Biochemist: The target is a DNA-binding MarR family transcriptional regulator from Actinomycetes.

Target sequence: MCDSNNRLGNIPHVKYCYDGLVTENLADDHRITAIGLLFEVHTGLAARFAAQFEEHGLSTVEFEVLMRLRRSAGHQLRMTDLAAQAALSTSGATRVVDRMVRDGLVCRRACPSDRRSSYAVLTRAGQQRLDDTLPGHLQLIEQWFTGQFEPAELTTLLDTLRRLRDAVHPQATAGSDEATASVR

Starting minibinder sequence: MGLTAENIEAAKEELRKLFEENKGAKSFEEFYALVQDGFEEFLSDNNLDNYYGMFPILFYFVYIELYQ

Computed backbone of the complex, before any changes:
């Protein structure tokens, strides 16, 4: 019964018979390999993008804030929606946005309908910084990500990733209208 | 310079410290939120803003390391 997958050299029955207890064998599960591959790909891409953002005076998180504002209606988001989209704590989003406000890339605007919240709003300087950064960023995306696939393979990958993202991180489009959310 | 192995290890070491500091949290959701806030403060204080997106990845690996 225990360890039907091991034809040779069984280890004591307790660990194999009671999979799901505390056991080191779980670290070898193929599902661990699967998620590890996803994270390793993310790390490799992130390192390349971060270097190019730095050439334009942006950190990775600052670029993300600019992009999310740029892709949102009115080039703005409630602070809570921005934090949710970027998977930041509320405090973390505040720290980043306040620094970007000091740098003139973003401004804050009070929400008329809820004085406890505010909007982060893309400034003209922030838009220009993003517009200057994007051509090089797109070249890296093509080189290291989208260009690694045939067009049909890429389409299938993106459709699959959207289904997964919608299941595990629906907040990625928080505060977006339905049309914008469906194409992101 | 983008992401470096040295800074990734420094970030993981901070997560180990934050795990210990917050092990008294009332729920996993509270633990995760407290660790995230502390980690993001560490990144800000150390000019490691390129590493914000690494939080869930590094949290996962440190969690497995400490609790397997």
């Amino acid at each position: 019964m225990c360890d039907s997958n091991n034809r040779l050299g069984n280890i004591p029955h307790v660990k194999y018979c009671y999979d799901g207890l505390v056991t080191e064998n779980l670290a070898d599960d193929h599902r661990i390999t699967a998620i590890g591959l996803l994270f390793e790909v993310h790390t490799g891409l992130a390192a390349r993008f971060a270097a190019q953002f730095e050439e334009h005076g942006l950190s990775t998180v600052e670029f993300e804030v600019l992009m999310r504002l740029r892709r949102s209606a009115g080039h703005q988001l409630r602070m809570t929606d921005l934090a949710a989209q970027a998977a930041l704590s509320t405090s973390g989003a505040t720290r980043v946005v306040d620094r970007m406000v000091r740098d003139g890339l973003v401004c804050r605007r009070a929400c008329p309908s809820d004085r406890r919240s505010s909007y982060a709003v893309l400034t003209r300087a922030g838009q220009q910084r993003l517009d200057d950064t994007l051509p090089g960023h797109l070249q890296l995306i093509e080189q290291w990500f989208t260009g690694q696939f045939e067009p049909a393979e890429l389409t299938t990958l993106l459709d699959t990733l959207r289904r997964l993202r919608d299941a595990v991180h629906p907040q990625a489009t928080a505060g977006s209208d339905e049309a914008t959310a469906s194409v992101r | 310079m983008g992401l470096t192995a040295e800074n990734i290890e420094a970030a993981k070491e901070e997560l180990r410290k934050l795990f210990e500091e917050n092990k008294g949290a009332k729920s996993f959701e509270e633990f995760y939120a407290l660790v995230q806030d502390g980690f993001e403060e560490f990144l800000s204080d150390n000019n490691l803003d390129n590493y914000y997106g690494m939080f869930p990845i590094l949290f996962y690996f440190v969690y497995i390391e400490l609790y397997q």

Structural biologist: The structures and binding effects here are all model predictions, so experiments might show something different.

Biochemist: In the first trial, would the binder's Leu3→Ile variant bind better or worse than the starting design?

Structural biologist: Neither; predicted binding is about the same. Leu3 sits in a binder loop and rests against the target's helical Ala46 and Ala47. Isoleucine keeps those contacts and also reaches target Ala50, so this nonpolar patch seems to accept either shape. The starting design remains our template, the best design so far and the basis for each new mutation.

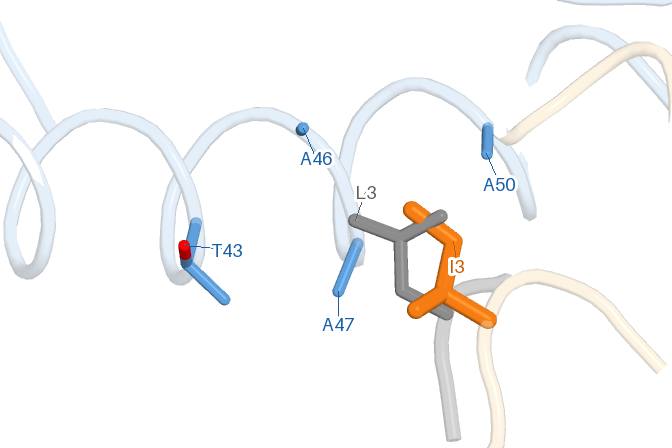
Leu3→Ile, with the old side chain in gray, the new one in orange, and target Thr43, Ala46, Ala47 and Ala50 in blue. Here and below, any dashes link polar atoms that lie close in one sampled model; the discussion ignores those that don't recur across predictions.

Biochemist: Consider Glu40→Asn. Does it raise, lower or preserve binding?

Structural biologist: It lowers predicted binding sharply. Glu40, in the binder's second helix, lies against target Leu88 and hydrogen-bonds to the backbone and side chain of target Ser89. Asparagine is shorter and neutral, and probably cannot reproduce that hold on the target's loop. The variant has no reliable placement on the target, so its own contacts are unknown.

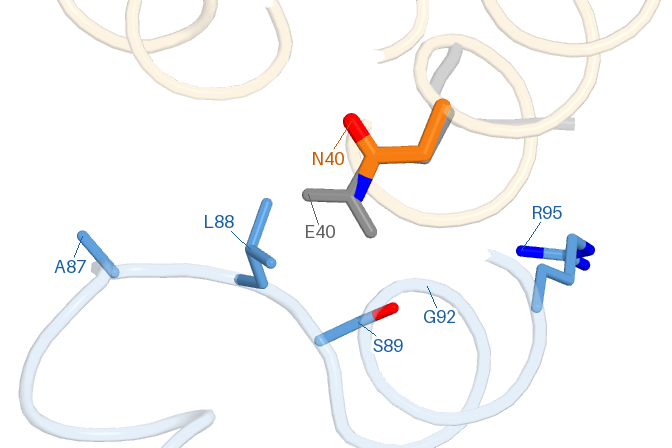
Glu40→Asn overlaid on the template's pose, near target Leu88, Ser89 and Arg95.

Biochemist: If the binder carried Gln36→Ser, would its binding get stronger?

Structural biologist: No, it is predicted to weaken greatly. Gln36, also in the binder's second helix, hydrogen-bonds to the backbone of target Ala87 in that same loop. How the variant sits is uncertain, but serine may be too short to bridge the gap.

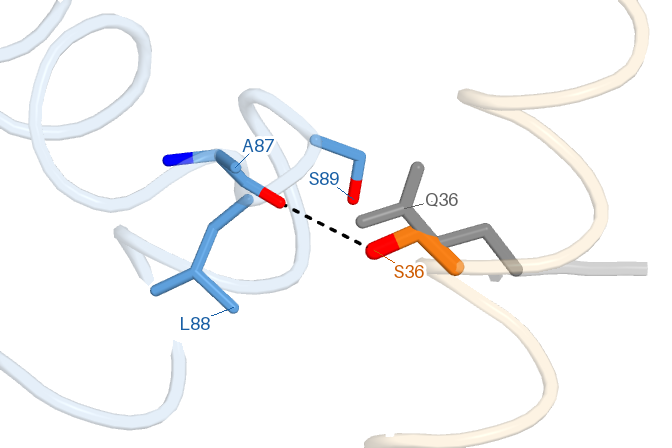
Gln36→Ser beside target Ala87, Leu88 and Ser89.

Biochemist: Describe the change in predicted affinity from Tyr52→Leu.

Structural biologist: Predicted affinity falls. Tyr52, in the binder's third helix, nestles against target Val61, Leu88 and Val96. Leucine is hydrophobic, like that patch, so I infer that the ring's reach or flat shape matters as well. There is no dependable structure of the variant complex to confirm that.

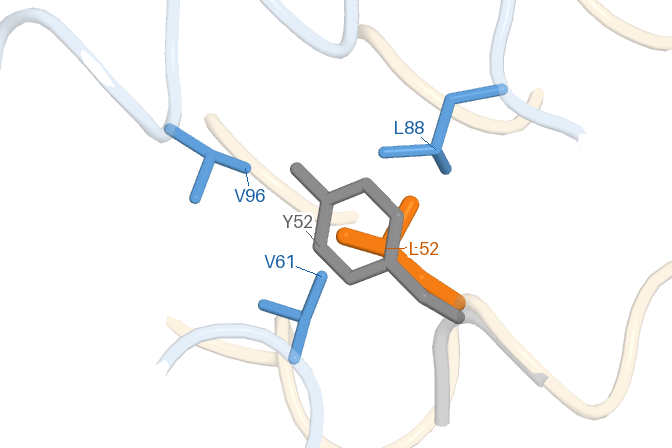
Tyr52→Leu with target Val61, Leu88 and Val96.

Biochemist: Imagine a binder that differs from the template only by Glu40→Met. How would its affinity compare?

Structural biologist: Its computed affinity is far lower. Methionine has the length to lie along target Leu88, but its sulfur is a poor substitute for a carboxylate in accepting hydrogen bonds from target Ser89. The variant's contacts are unresolved, though the result suggests that packing alone is not enough here.

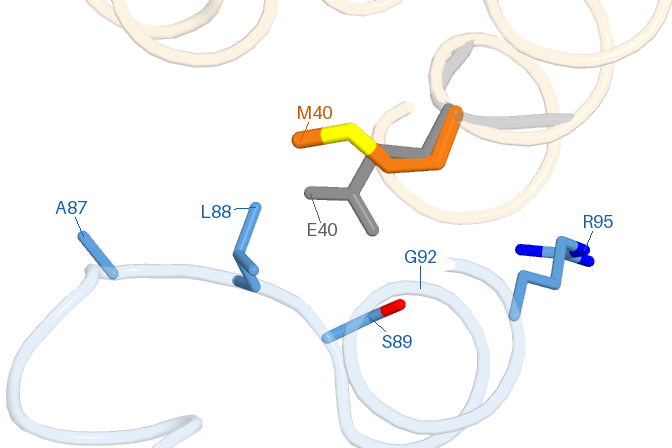
Glu40→Met superimposed on the template's pose, with target Leu88, Ser89 and Gly92.

Biochemist: Would the Tyr52→Arg variant bind better or worse than the template?

Structural biologist: Much worse, by prediction, and with no clear binding arrangement. Arginine would bring a charge to the nonpolar patch of target Val61, Leu88 and Val96 that tyrosine covers. The cost of burying that charge may be why it fares worse than leucine.

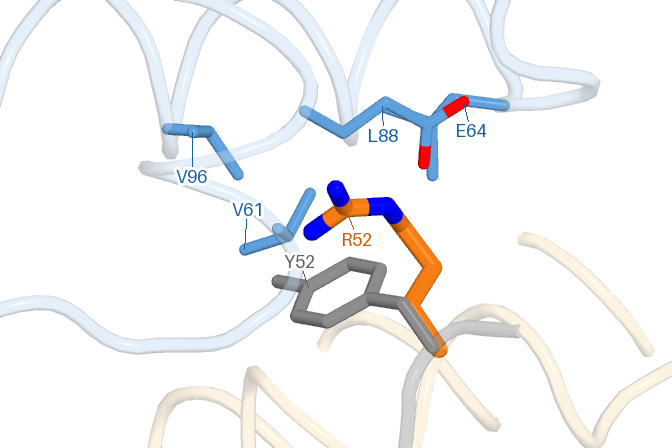
Tyr52→Arg overlaid on the template's pose, among target Val61, Glu64, Leu88 and Val96.

Biochemist: Consider Glu40→Ser. Is binding raised, lowered or preserved?

Structural biologist: Modelled binding is lowered by a wide margin. Serine can form hydrogen bonds, but its short, uncharged side chain is unlikely to match glutamate's bonds to target Ser89 or its packing against Leu88. That is chemical inference, since the variant cannot be placed with confidence.

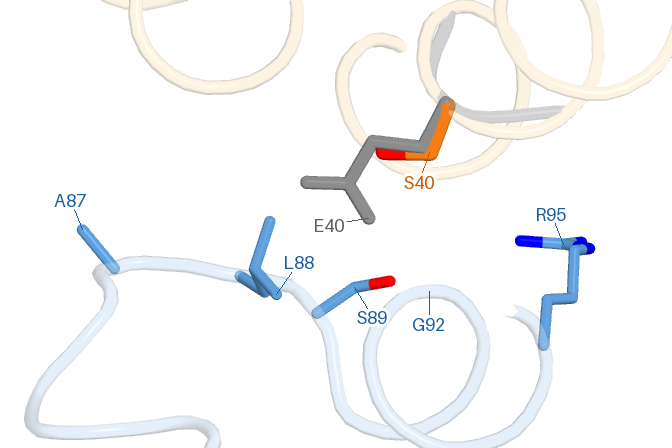
Glu40→Ser laid onto the template's pose, beside target Ala87, Leu88 and Ser89.

Biochemist: If the binder carried both Gly2→Phe and Asp37→Tyr, would it bind more strongly?

Structural biologist: No, it is expected to bind far more weakly. The binder's loop residue Gly2 only grazes target Ala47, Ala50, Ala51 and Glu54. Asp37, in the binder's second helix, hydrogen-bonds to target Ser91 and forms a salt bridge with target Arg95. Phenylalanine could crowd the loop, and tyrosine replaces a charge with bulk. With the mutations made together and the resulting geometry uncertain, neither can be singled out.

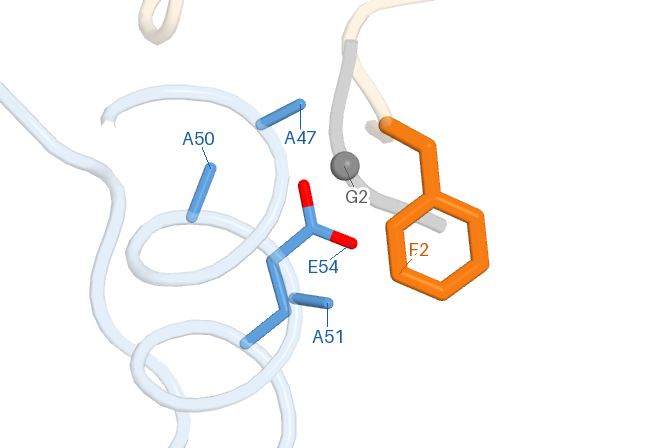
Gly2→Phe near target Ala47, Ala50, Ala51 and Glu54.

Biochemist: What happens to predicted affinity with Glu40→Gln?

Structural biologist: It falls steeply. This is an informative comparison, because glutamine has nearly the size and shape of glutamate but ends in a neutral amide. Its contacts cannot be read reliably, yet the loss suggests that the site around target Ser89 favors the charged carboxylate itself, which is the stronger hydrogen-bond acceptor.

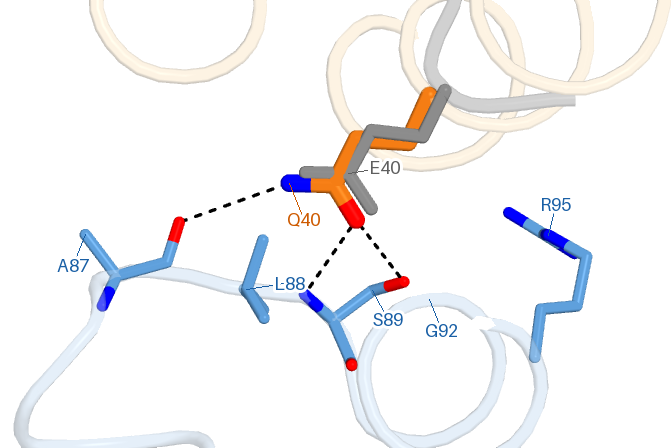
Glu40→Gln with target Leu88, Ser89, Gly92 and Arg95.

Biochemist: Imagine the template with only Ile64→Glu changed. How would its affinity compare?

Structural biologist: It is predicted to be lower. Ile64, in the binder's third helix, has no consistent contact with the target, and the variant's placement is uncertain, so contacts do not explain this. A charge there might disturb the binder's own packing, but that is a guess.

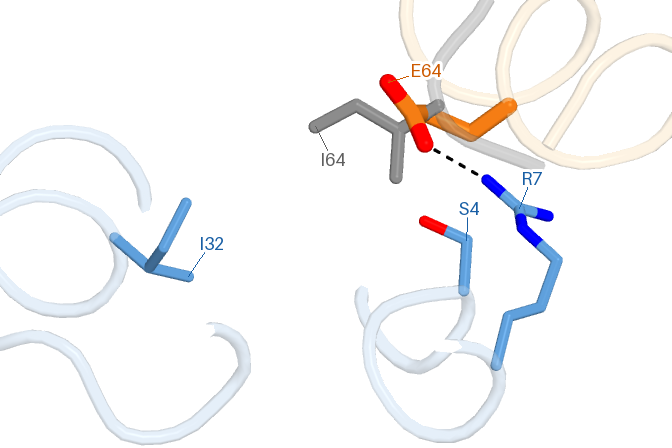
Ile64→Glu with target Ser4, Arg7 and Ile32.

Biochemist: Would the Gln36→Tyr variant bind better or worse?

Structural biologist: Far worse in the prediction, which gives no trustworthy view of the complex. A rigid ring probably cannot present its hydroxyl where glutamine's amide meets the backbone of target Ala87. With both serine and tyrosine losing heavily, the position seems to need a hydrogen-bond donor of a particular reach.

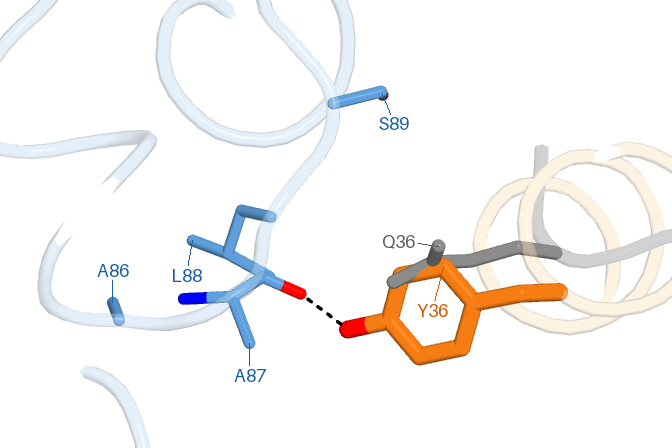
Gln36→Tyr beside target Ala86, Ala87, Leu88 and Ser89.

Biochemist: Take Ile57→Arg. Does it raise, lower or preserve binding?

Structural biologist: It lowers predicted binding. Ile57, in the binder's third helix, presses against the rings of target Phe39 and His42. Where arginine would go is unclear, but a long, charged side chain presumably suits that surface less well than a compact hydrophobic one.

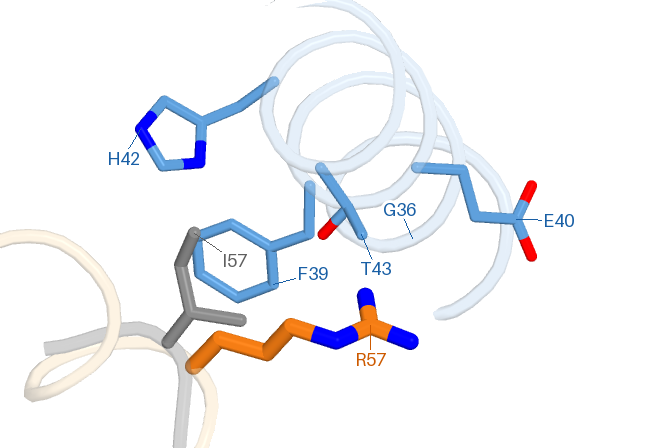
Ile57→Arg near target Phe39, His42 and Thr43.

Biochemist: If the binder carried Leu3→Tyr and Ile57→Tyr, would binding get stronger?

Structural biologist: No, computed binding weakens markedly. In the template, Leu3 meets target Ala46 and Ala47, while Ile57 meets Phe39 and His42 on the same stretch of target helix. Tyrosine may be too bulky at either site or both. This trial cannot separate them, and it yields no convincing bound arrangement.

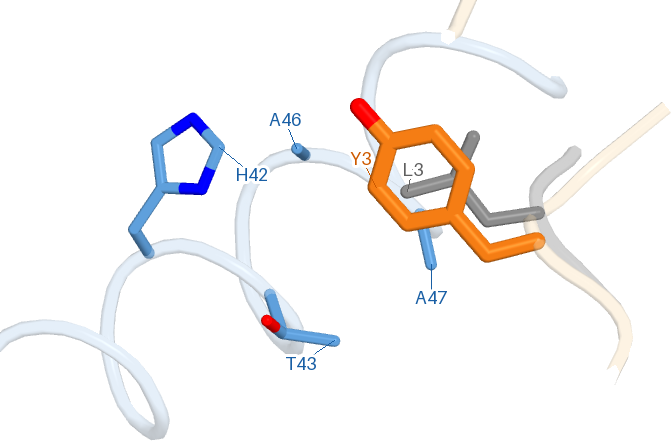
Leu3→Tyr with target His42, Thr43, Ala46 and Ala47.

Biochemist: Describe the change in predicted affinity from Gln68→Leu.

Structural biologist: Predicted affinity rises, and this variant becomes the template. Position 68 is the binder's C-terminal residue, where neither glutamine nor leucine keeps a lasting contact with the target. Elsewhere, binder Asn50 loses its hydrogen bond to target Glu54. The contacts do not account for the gain.

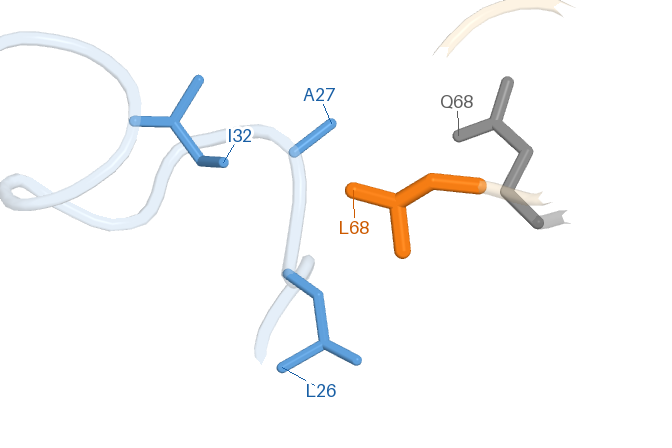
Gln68→Leu with target Leu26, Ala27 and Ile32.

Biochemist: Imagine a version that differs from this template by Asn50→Ile and Leu68→Val. How would its affinity compare?

Structural biologist: Its modelled affinity is lower, so the template keeps Asn50 and Leu68. Asn50, in a binder loop, hydrogen-bonds to the backbone and side chain of target Thr60. Isoleucine trades those bonds for packing against target Ala50, and binder Asp49 picks up contact with target Ser59. The binder's Val68, like Leu68, has no steady partner on the target. Losing the hydrogen bonds is a plausible cause, but the valine may contribute too.

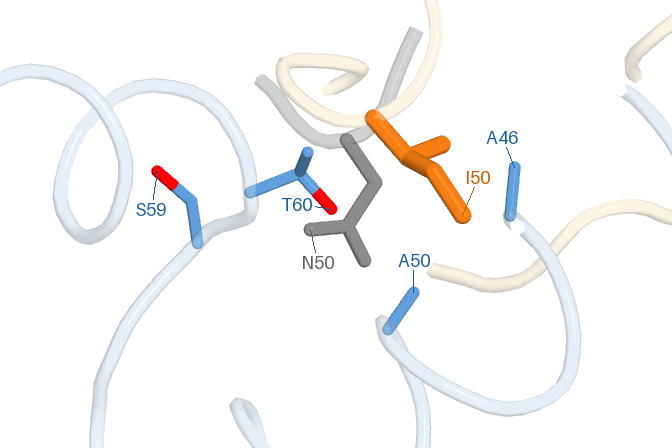
Asn50→Ile among target Ala46, Ala50, Ser59 and Thr60.

Biochemist: Would the Glu40→Trp variant bind better or worse than the template?

Structural biologist: It is predicted to bind far worse, with no well-defined position on the target. Tryptophan offers a large surface but cannot accept hydrogen bonds from target Ser89 as glutamate does. Like asparagine, methionine, serine and glutamine, it lacks the carboxylate, which is the simplest explanation for all of these losses.

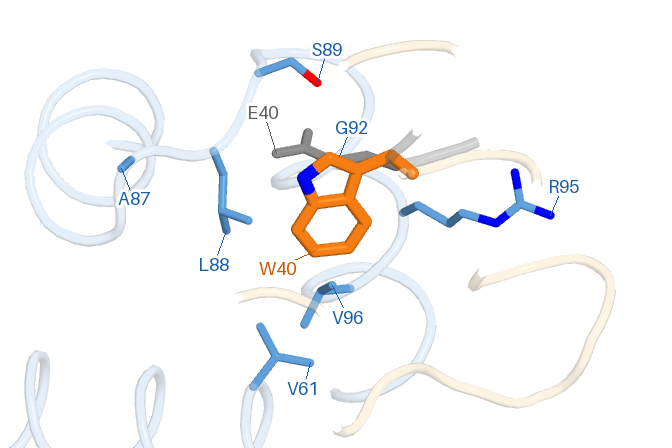
Glu40→Trp with target Val61, Leu88, Ser89, Arg95 and Val96.

Biochemist: Consider Phe61→Tyr. Does it raise, lower or preserve binding?

Structural biologist: It raises predicted binding, and Tyr61 joins Leu68 in the template. At this position in the binder's third helix, either ring leans on target Phe39. The hydrogen bond from binder Asn50 to target Glu54 also returns. That could help, but the added hydroxyl has no evident target partner, so the local contacts leave the gain unexplained.

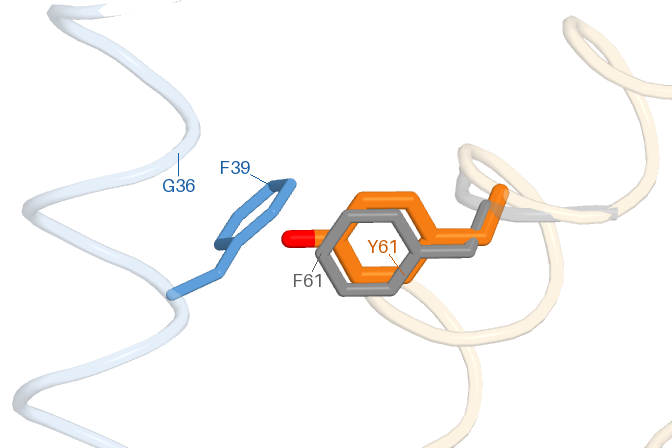
Phe61→Tyr beside target Gly36 and Phe39.

Biochemist: If the binder carried Asp37→Glu and Asp49→Gly, would its binding get stronger?

Structural biologist: Yes, it is predicted to get much stronger, and both mutations are kept. Asp49, in a binder loop, touches target Val61 and forms a salt bridge with target Arg99, but also sits near the like charge of target Glu62. Glycine gives up the salt bridge, removes that repulsion and makes a backbone-to-backbone hydrogen bond with Val61, perhaps because its flexibility lets the loop settle closer.

Binder Asp37 hydrogen-bonds to target Ser89 in the template, whereas Glu37 only brushes target Ser89, Ser91 and Arg95. Binder Glu40 also gains packing against target Gly92. The glycine offers an appealing explanation, but neither mutation appears alone, so the credit belongs to the pair.

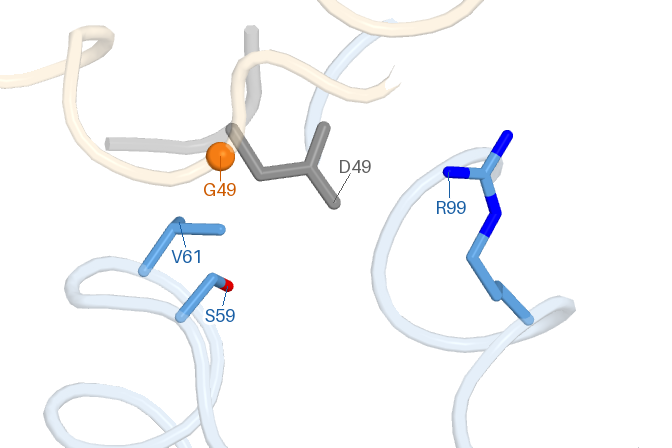
Asp49→Gly with target Ser59, Val61 and Arg99.

Biochemist: Which design comes out best overall?

Structural biologist: That one, carrying Asp37→Glu, Asp49→Gly, Phe61→Tyr and Gln68→Leu. Its predicted binding is far better than the starting design's, and its interface is modelled with confidence.

Final sequence: MGLTAENIEAAKEELRKLFEENKGAKSFEEFYALVQEGFEEFLSDNNLGNYYGMFPILFYYVYIELYL

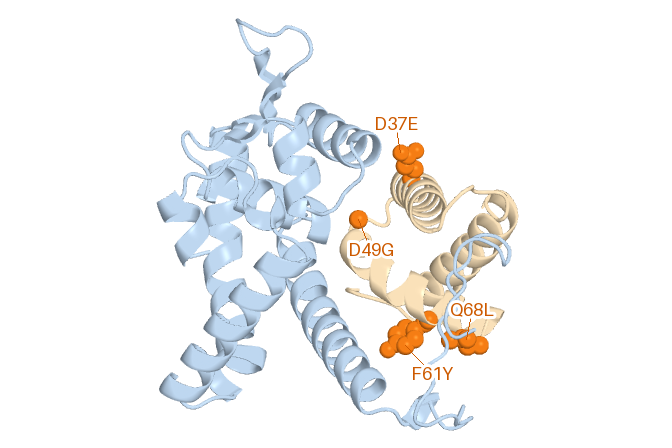
The whole final complex, with the target in pale blue, the binder in pale orange and the side chains that differ from the start as orange spheres.

Biochemist: So what does this target want from a binder?

Structural biologist: The predictions favor precise polar contacts with its loops. The clearest case is binder Glu40, with its carboxylate at target Ser89, followed by the amide of binder Gln36 at the backbone of target Ala87. In the best design, binder Asn50 bonds to target Glu54 and Thr60, and Gly49 to the backbone of target Val61, while binder Ser44 and Asn47 engage target Arg99.

They also favor well-fitted nonpolar packing: tyrosine at binder position 52 against target Val61, Leu88 and Val96, a compact hydrophobic residue at 57 against target Phe39 and His42, and tyrosine at 61, which shares Phe39 with binder Tyr60. Binder position 3 takes leucine or isoleucine. Leucine at 68 is favored for reasons the contacts do not show, and Glu37 and Gly49 are supported only as a pair.

The predictions argue against removing the carboxylate at binder position 40, swapping the amide at 36 for a short side chain or a ring, putting arginine at 52 or 57 or glutamate at 64, and adding aromatic bulk jointly at 2 and 37 or at 3 and 57.